A binder for this site has to cover aromatic and aliphatic side chains on a run of strands while finding partners for the polar and charged groups around them. The target is a Nudix hydrolase domain-containing protein from the Patescibacteria group, and the binder is a 72-residue minibinder. Every structure and binding outcome here is a computer prediction, not a measurement.

Target sequence: MNQSPDLVNEIIWEGKPIRFELYLSSDFSGISGASQVYAFVLDNQNRLLLVSPEDKKWNLPGGTIESGETYLETLKREVYEEAAIVIDEKTAKPFFYQKVLDKNKKNEWVLGTIQIRFVCRMTKQDKFVLDPGGNTKNQIFVPISELSQYLLWGGTTEFIKKNILNFLPE

Starting binder: QVVVVENLEDLSFNELQNIFRMLEAFVKRAREEGDDDEETEEEKKRLKRLAKYLKKSGYPSSPLTLFEEVVQ

Folding the sequences together gives this model.
């Protein structure tokens, strides 16, 4: 079934619009061309893991899919690299994906890339050690109700808060 | 619902990385097809400017690593 996006964000950069389309999804099997995986890692109190560099711009853990990795392998690796957290892989489930689109010279929207987002539980947190070459330094768990104080993404943060309770892992 | 953001400083790191990946994909496809037209050069310049912004802003280094691979 073709689906309209659940949220659309646009920016204007250097006179050109760039469009972000967010799609709630319980199944990523039909997606091709995903470049990144991000994690909504929840503790047993449903607090959400956020990470930041030293300047306190909070973000989700995640990053680029490396050659030969499955989505779950990327998810597991990125969360551990940025937070020393071992995810509970059997709880990982789709939440939403995002398409990023640019306009070509013919003024047509062209798909650039797709980013996958999972929700999952954690099993444990090891002692965090700063990764050489990485910028992530801080980790916190925040209640979902307080998320807008940390993720300053406007409508996207409200989209997350509105929908994540329907996607919580058992 | 459409939310328009006019400045890069109002974007999340995830959104900035997403833009970087999109531009990178354009440049890589053009390189593989042997295209060195004006559009390809403009996209390389946009990618370079975004990489400089990300580095100056202190965001994680992942886009900067790929920046060097793409614009070489």
């Amino acid at each position: 079934m073709n689906q309209s996006p659940d949220l659309v964000n646009e920016i204007i950069w250097e006179g050109k619009p760039i469009r972000f389309e967010l799609y709630l999804s319980s199944d990523f099997s039909g997606i091709s061309g995903a470049s990144q995986v991000y994690a909504f890692v929840l503790d047993n109190q449903n607090r959400l893991l956020l990470v930041s560099p030293e300047d306190k711009k909070w973000n989700l853990p995640g990053g680029t899919i490396e050659s030969g990795e499955t989505y779950l392998e990327t998810l597991k690796r990125e969360v551990y690299e940025e937070a020393a957290i071992v995810i509970d892989e059997k709880t990982a489930k789709p939440f939403f994906y995002q398409k990023v689109l640019d306009k070509n010279k013919k003024n047509e929207w062209v798909l650039g890339t797709i980013q996958i987002r999972f929700v999952c539980r954690m099993t444990k947190q090891d002692k965090f050690v700063l990764d050489p070459g990485g910028n992530t330094k801080n980790q916190i768990f925040v209640p979902i109700s307080e998320l807008s104080q940390y993720l300053l993404w406007g409508g996207t943060t409200e989209f997350i808060k509105k929908n994540i309770l329907n996607f919580l892992p058992e | 619902q459409v939310v328009v953001v006019e400045n890069l400083e109002d974007l999340s790191f995830n959104e900035l990385q997403n833009i970087f990946r999109m531009l990178e994909a354009f440049v890589k496809r053009a390189r593989e097809e042997g295209d060195d037209d004006e559009e390809t050069e403009e996209e390389k310049k946009r990618l370079k400017r975004l990489a400089k912004y990300l580095k100056k802003s202190g965001y994680p280094s992942s886009p900067l690593t790929l920046f060097e691979e793409v614009v070489q």

Mutations are always in the binder, and target residues are marked as such. Each variant is built on and compared with the baseline, the best design so far.

Problem. Loop residue V5 pairs its backbone with target E10 and I12 and touches target I11. R46, in helix 2, lies against target W13 and K16 and forms salt bridges with target E14 and D102. What affinity change is expected from V5->E with R46->K?

Solution. A decrease. No reliable bound structure emerges. Placing a charge against target I11 may be costly, but either mutation could be responsible.

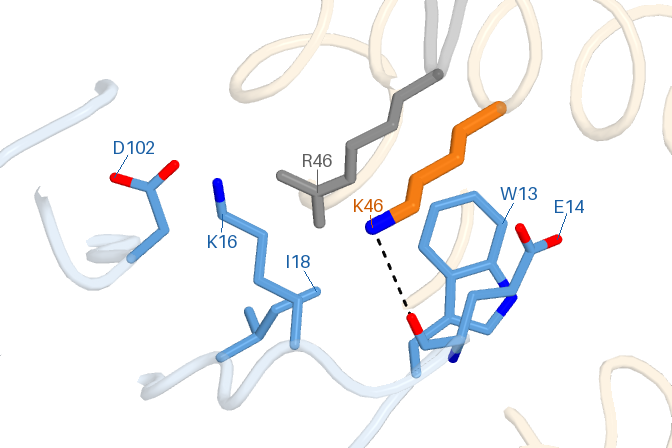
R46->K near target W13, E14, K16 and D102, with the old side chain gray, the new one orange and target residues blue. These views use one predicted model apiece and draw its polar contacts as dashes; the description keeps to bonds found in a majority of the models.

Problem. I19, in helix 1, nestles against target W13, I18 and F20, and L50, in helix 2, also touches target W13. Would I regret ordering I19->F with L50->V?

Solution. Probably, since predicted binding worsens. The binder has no dependable placement. Enlarging one side chain and shrinking the other may spoil the fit around the tryptophan.

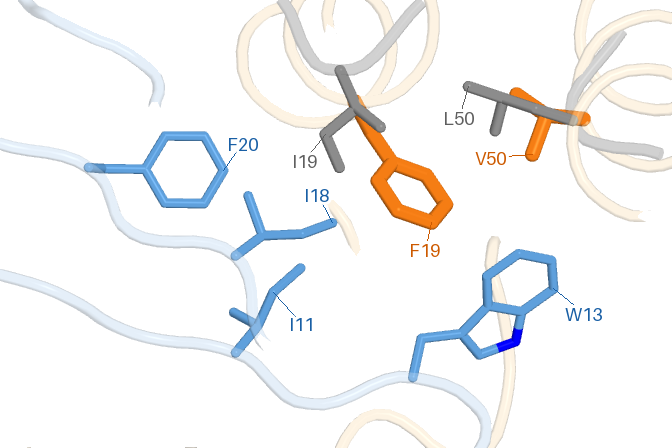
I19->F and L50->V with target I11, W13, I18 and F20.

Problem. N14, in helix 1, touches target Y38 and hydrogen-bonds to target N59. Is predicted binding stronger or weaker with N14->S?

Solution. Weaker. The model cannot settle on a complex, so no new contacts are available to explain the loss.

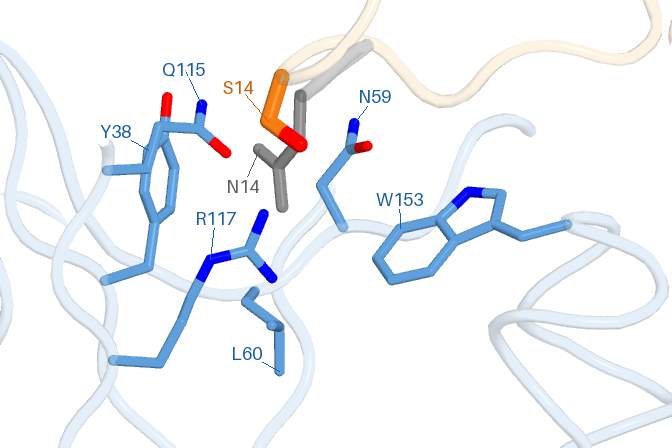
N14->S near target Y38, N59, Q115 and R117.

Problem. L50 touches target W13, while loop residue S61 grazes target G133 and N135. What is the computed verdict on L50->I with S61->R?

Solution. Indifferent. The binder shifts, but I50 keeps the tryptophan contact and R61 only brushes target G133, apparently finding no partner for its charge.

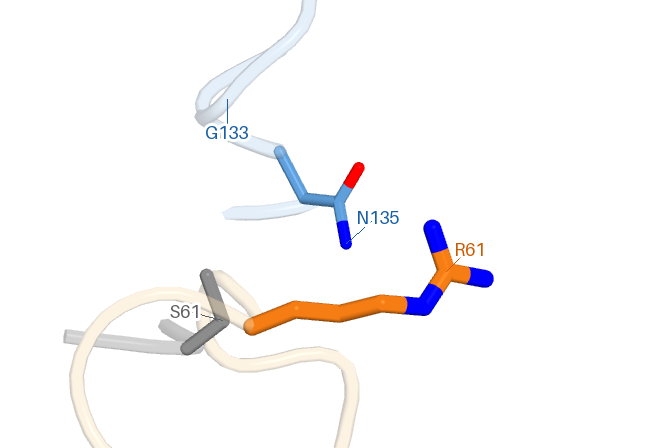
S61->R beside target G133 and N135.

Problem. Q1 pairs its backbone with target V8, and loop residue P60 rests on target N135. How should affinity respond to Q1->G with P60->R?

Solution. No change to speak of is predicted. G1 keeps the pairing, which needs no side chain. R60 trades its predecessor's contact for a salt bridge with target E54, without net benefit.

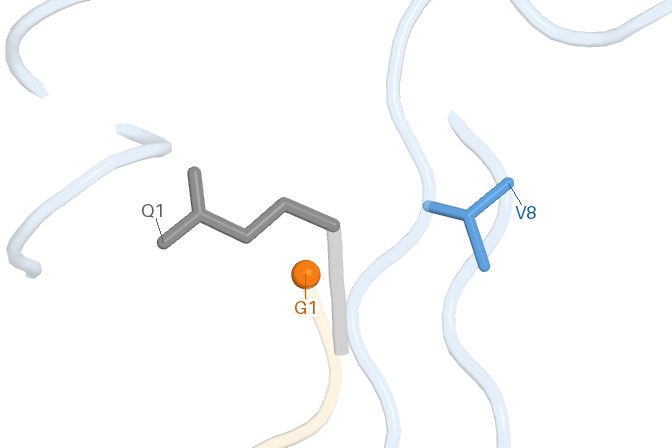
Q1->G beside target V8, with the old binder laid onto the new pose.

Problem. Loop residues D10 and G58 skim target L152 and P53, respectively. Would ordering D10->G with G58->A be cause for regret?

Solution. Not really, as modelled binding holds steady. G10 makes no lasting contact and A58 grazes target N135, so both positions seem peripheral.

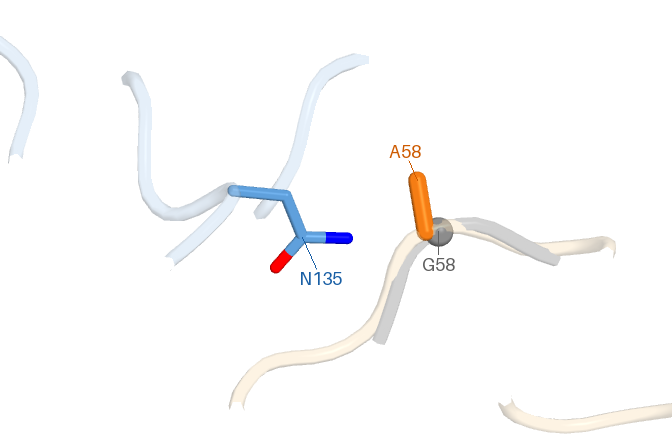
G58->A near target N135, with the old binder laid onto the new pose.

Problem. N18, in helix 1, presses on target V100 and Q115 and hydrogen-bonds to the latter. Does N18->G make predicted binding stronger or weaker?

Solution. Much stronger, and this variant becomes the baseline. G18 hardly touches target V100, T113 and Q115, but the binder repositions, and N14 exchanges its hydrogen bond to target N59 for bonds to target Q98 and R117. Glycine usually destabilizes helices, yet removing this side chain probably lets the helix sit better against the strands.

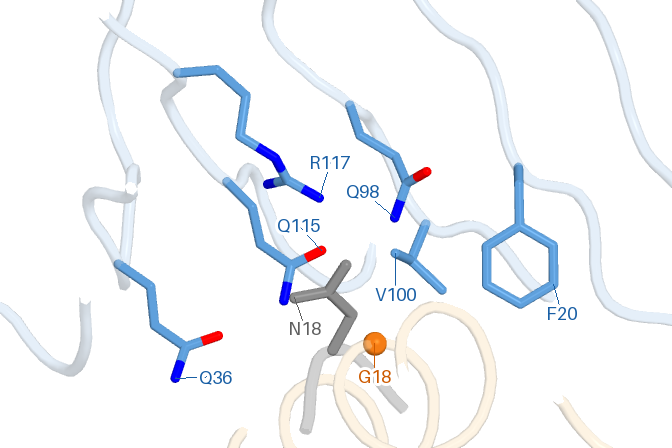
N18->G facing target V100, Q115 and R117.

Problem. M22, in helix 1, lies among target I18, V100, L101, D102 and G112, while P60 now only brushes target N135. What is the predicted verdict on M22->W with P60->N?

Solution. Unfavorable. W22 retains only target D102 and G112, and N60 makes glancing contacts. A rigid indole may not fit where flexible methionine does, though the proline's loss could contribute.

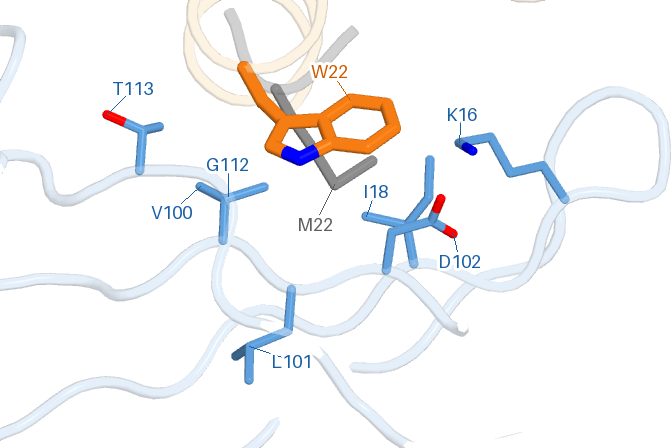
M22->W among target I18, V100, L101, D102 and G112.

Problem. Loop residue L8 touches target W13, and I19 touches target W13, I18 and F20. What happens to expected affinity with L8->I and I19->F?

Solution. It falls sharply. Both keep their partners, and I8 adds target I11, but the binder shifts and V3 loses backbone pairing with target I12. Both variants containing F19 fare worse, which suggests crowding, although neither isolates it.

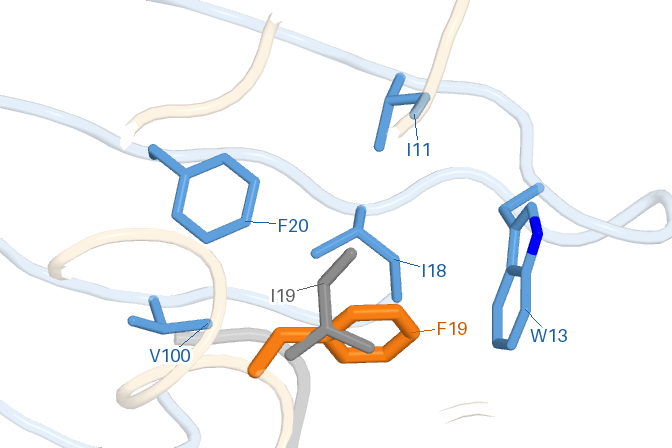
I19->F against target W13, I18 and F20.

Problem. R46 lies against target W13 and K16, near the lysine's like charge, and bonds to target E14 through a salt bridge and a backbone contact. Would I regret R46->Y?

Solution. Not really, with predicted binding about unchanged. Y46 packs against all three, while binder E43 loses its salt bridge to target K16. Ring packing and relief of repulsion may offset the lost ion pairs.

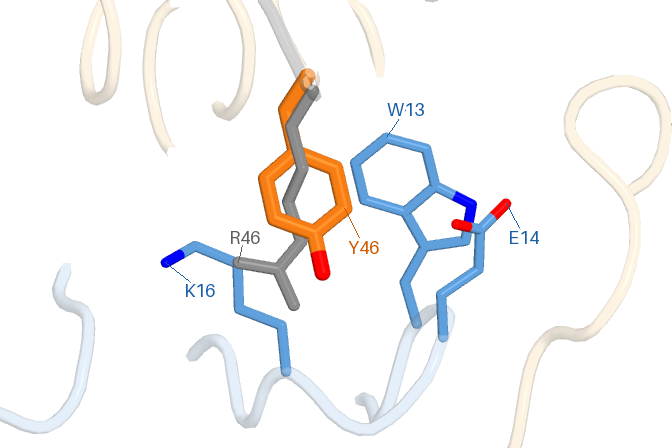
R46->Y with target W13, E14 and K16.

Problem. R29, in helix 1, grazes target G112, and E43, in helix 2, forms a salt bridge with target K16. Is modelled binding stronger or weaker with R29->Q and E43->L?

Solution. Neither. Both new residues lack steady target contacts, while binder F26 gains packing on target D102, V110 and L111. The salt bridge appears dispensable.

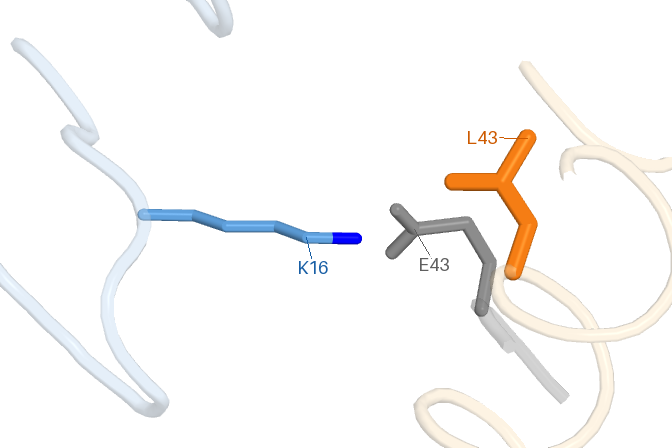
E43->L near target K16.

Problem. N14 now hydrogen-bonds to target Q98 and R117 and touches target W153. What is the computed verdict on N14->S in this baseline?

Solution. Indifferent. S14 keeps a bond to target R117, touches target Y38 and bonds to target Q115 through its backbone. The same mutation hurts the starting design, so its effect seems to depend on how the helix sits.

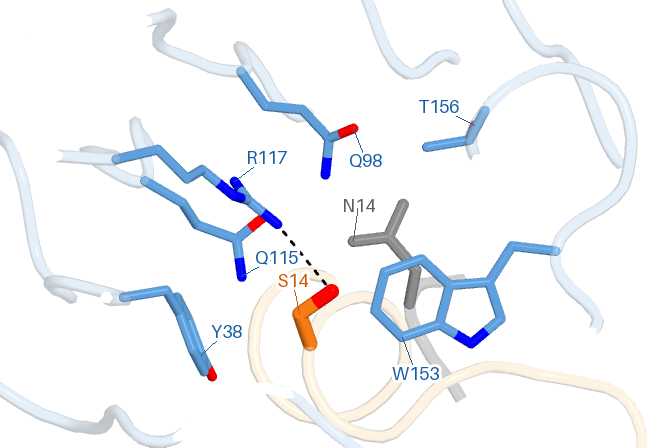
N14->S among target Y38, Q98, Q115, R117 and W153.

Problem. R21, in helix 1, touches target Q36 and hydrogen-bonds to target T64, while P60 brushes target N135. What affinity change is expected from R21->H with P60->R?

Solution. Essentially none. H21 bonds to target Q36 and touches target T113, and R60 bonds to the backbone of target G133. These look like even trades.

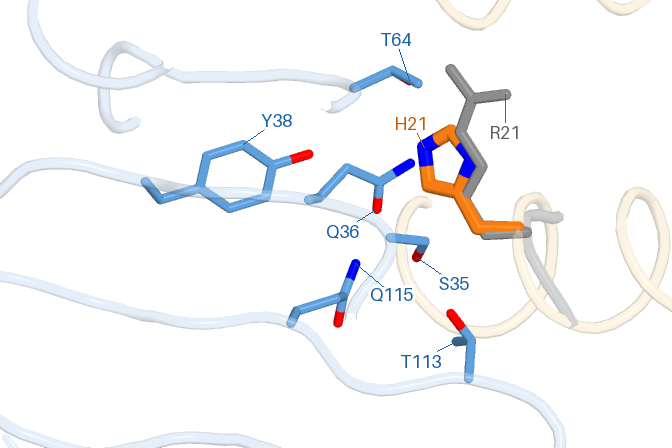
R21->H near target Q36, T64 and T113.

Problem. M22 packs between target I18, V100 and their neighbors, and R49, in helix 2, forms a salt bridge with target E14. Would I regret ordering M22->N with R49->H?

Solution. Not really, since computed binding stays level. N22 hydrogen-bonds to target D102 and the backbone of target V100 and T113. H49 touches target W13 and bonds to target E14. Satisfied polar groups may compensate for the lost hydrophobic packing.

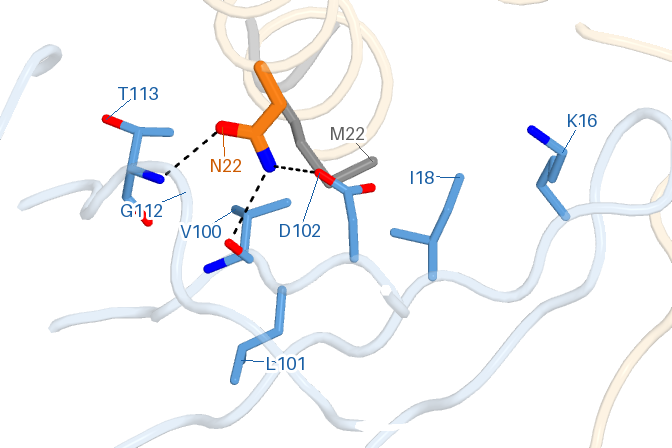
M22->N among target V100, D102, G112 and T113.

Problem. N14 bonds to target Q98 and R117 and touches target W153, while R21 contacts target Q36 and T64. Is predicted binding stronger or weaker with N14->E and R21->F?

Solution. Stronger, and both mutations enter the baseline. Binder E14 packs against target Y38 and W153 and hydrogen-bonds to target L60 and Q115. F21 covers target S35, Q36, T64 and T113. The ring's broad coverage and an acid near target R117 may both help, but their shares are unknown.

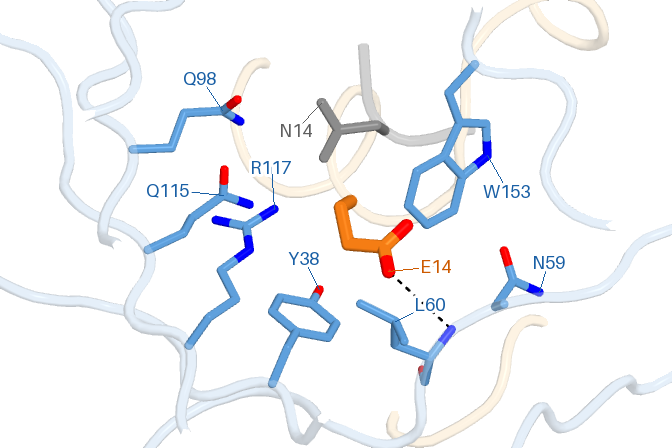
N14->E among target Y38, L60, Q115, R117 and W153.

Problem. F21 covers target S35, Q36, T64 and T113, while L50 now scarcely reaches target W13. What is the modelled verdict on F21->Y with L50->F?

Solution. Unfavorable. Y21 keeps most of the packing and hydrogen-bonds to target T64, and F50 meets target W13. These contacts do not explain the decline, and neither mutation can be singled out.

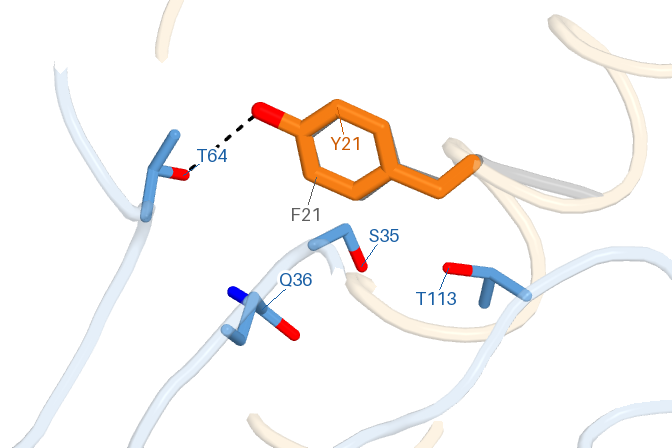
F21->Y against target S35, Q36, T64 and T113.

Problem. Q17, in helix 1, touches target Q36, and S61 now hydrogen-bonds to target E78. What affinity change is expected from Q17->E with S61->R?

Solution. An increase, and both mutations are kept. E17 packs against and hydrogen-bonds to target Y38. R61 lies against target Y38 and G62, bonds to target N59 and the backbone of target L60 and G62, and forms a salt bridge with target E82. Arginine now reaches acceptors it misses in the earlier pose, a plausible gain, though E17 may share the credit.

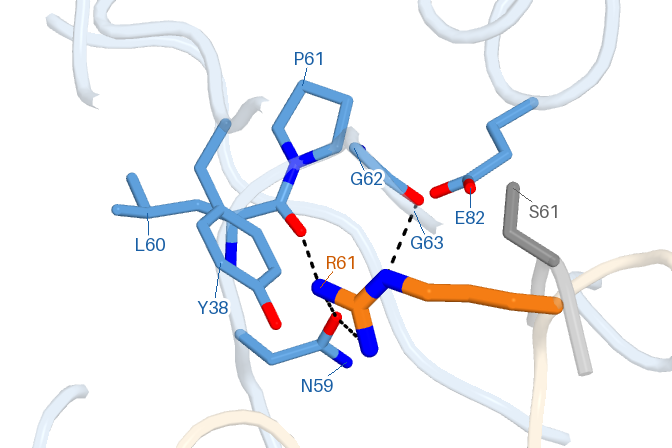
S61->R among target Y38, N59, L60, G62 and E82.

The best design carries N14->E, Q17->E, N18->G, R21->F and S61->R. It has a confidently modelled interface and is predicted to bind far better than the start.

Final binder: QVVVVENLEDLSFEELEGIFFMLEAFVKRAREEGDDDEETEEEKKRLKRLAKYLKKSGYPRSPLTLFEEVVQ

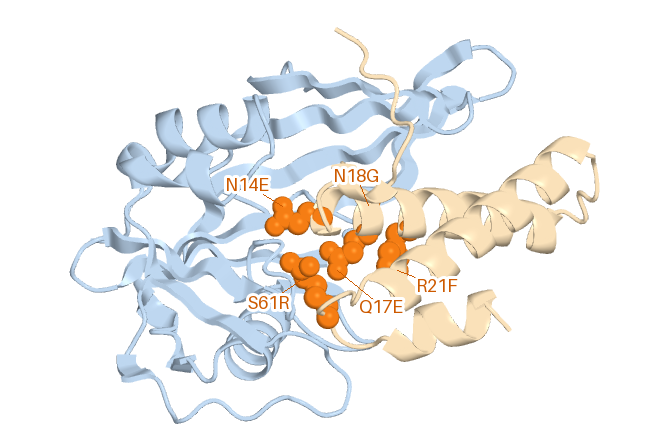
The final complex, with the target pale blue, the binder pale orange and side chains that differ from the start as orange spheres.

The predictions favor a binder whose V3 and V5 pair their backbones with the target strand at E10 to I12, with aliphatic L8 and I19 against target W13 and its hydrophobic neighbors. The clearest preference is for glycine at binder position 18, facing target V100 and Q115. Around it, they favor phenylalanine at 21 over target Q36 and T64, methionine or asparagine at 22, glutamate at 17 beside target Y38, glutamate at 14, which ends up paired with target R117, and arginine at 61 reaching target E82.

They argue against restoring asparagine at 18 and, less firmly because these mutations come in pairs, against large aromatics at 19, 22 or 50, tyrosine at 21 and an acid at 5. Outlying salt bridges from binder positions 43, 46 and 49 appear replaceable, and added contacts alone do not guarantee better predicted binding.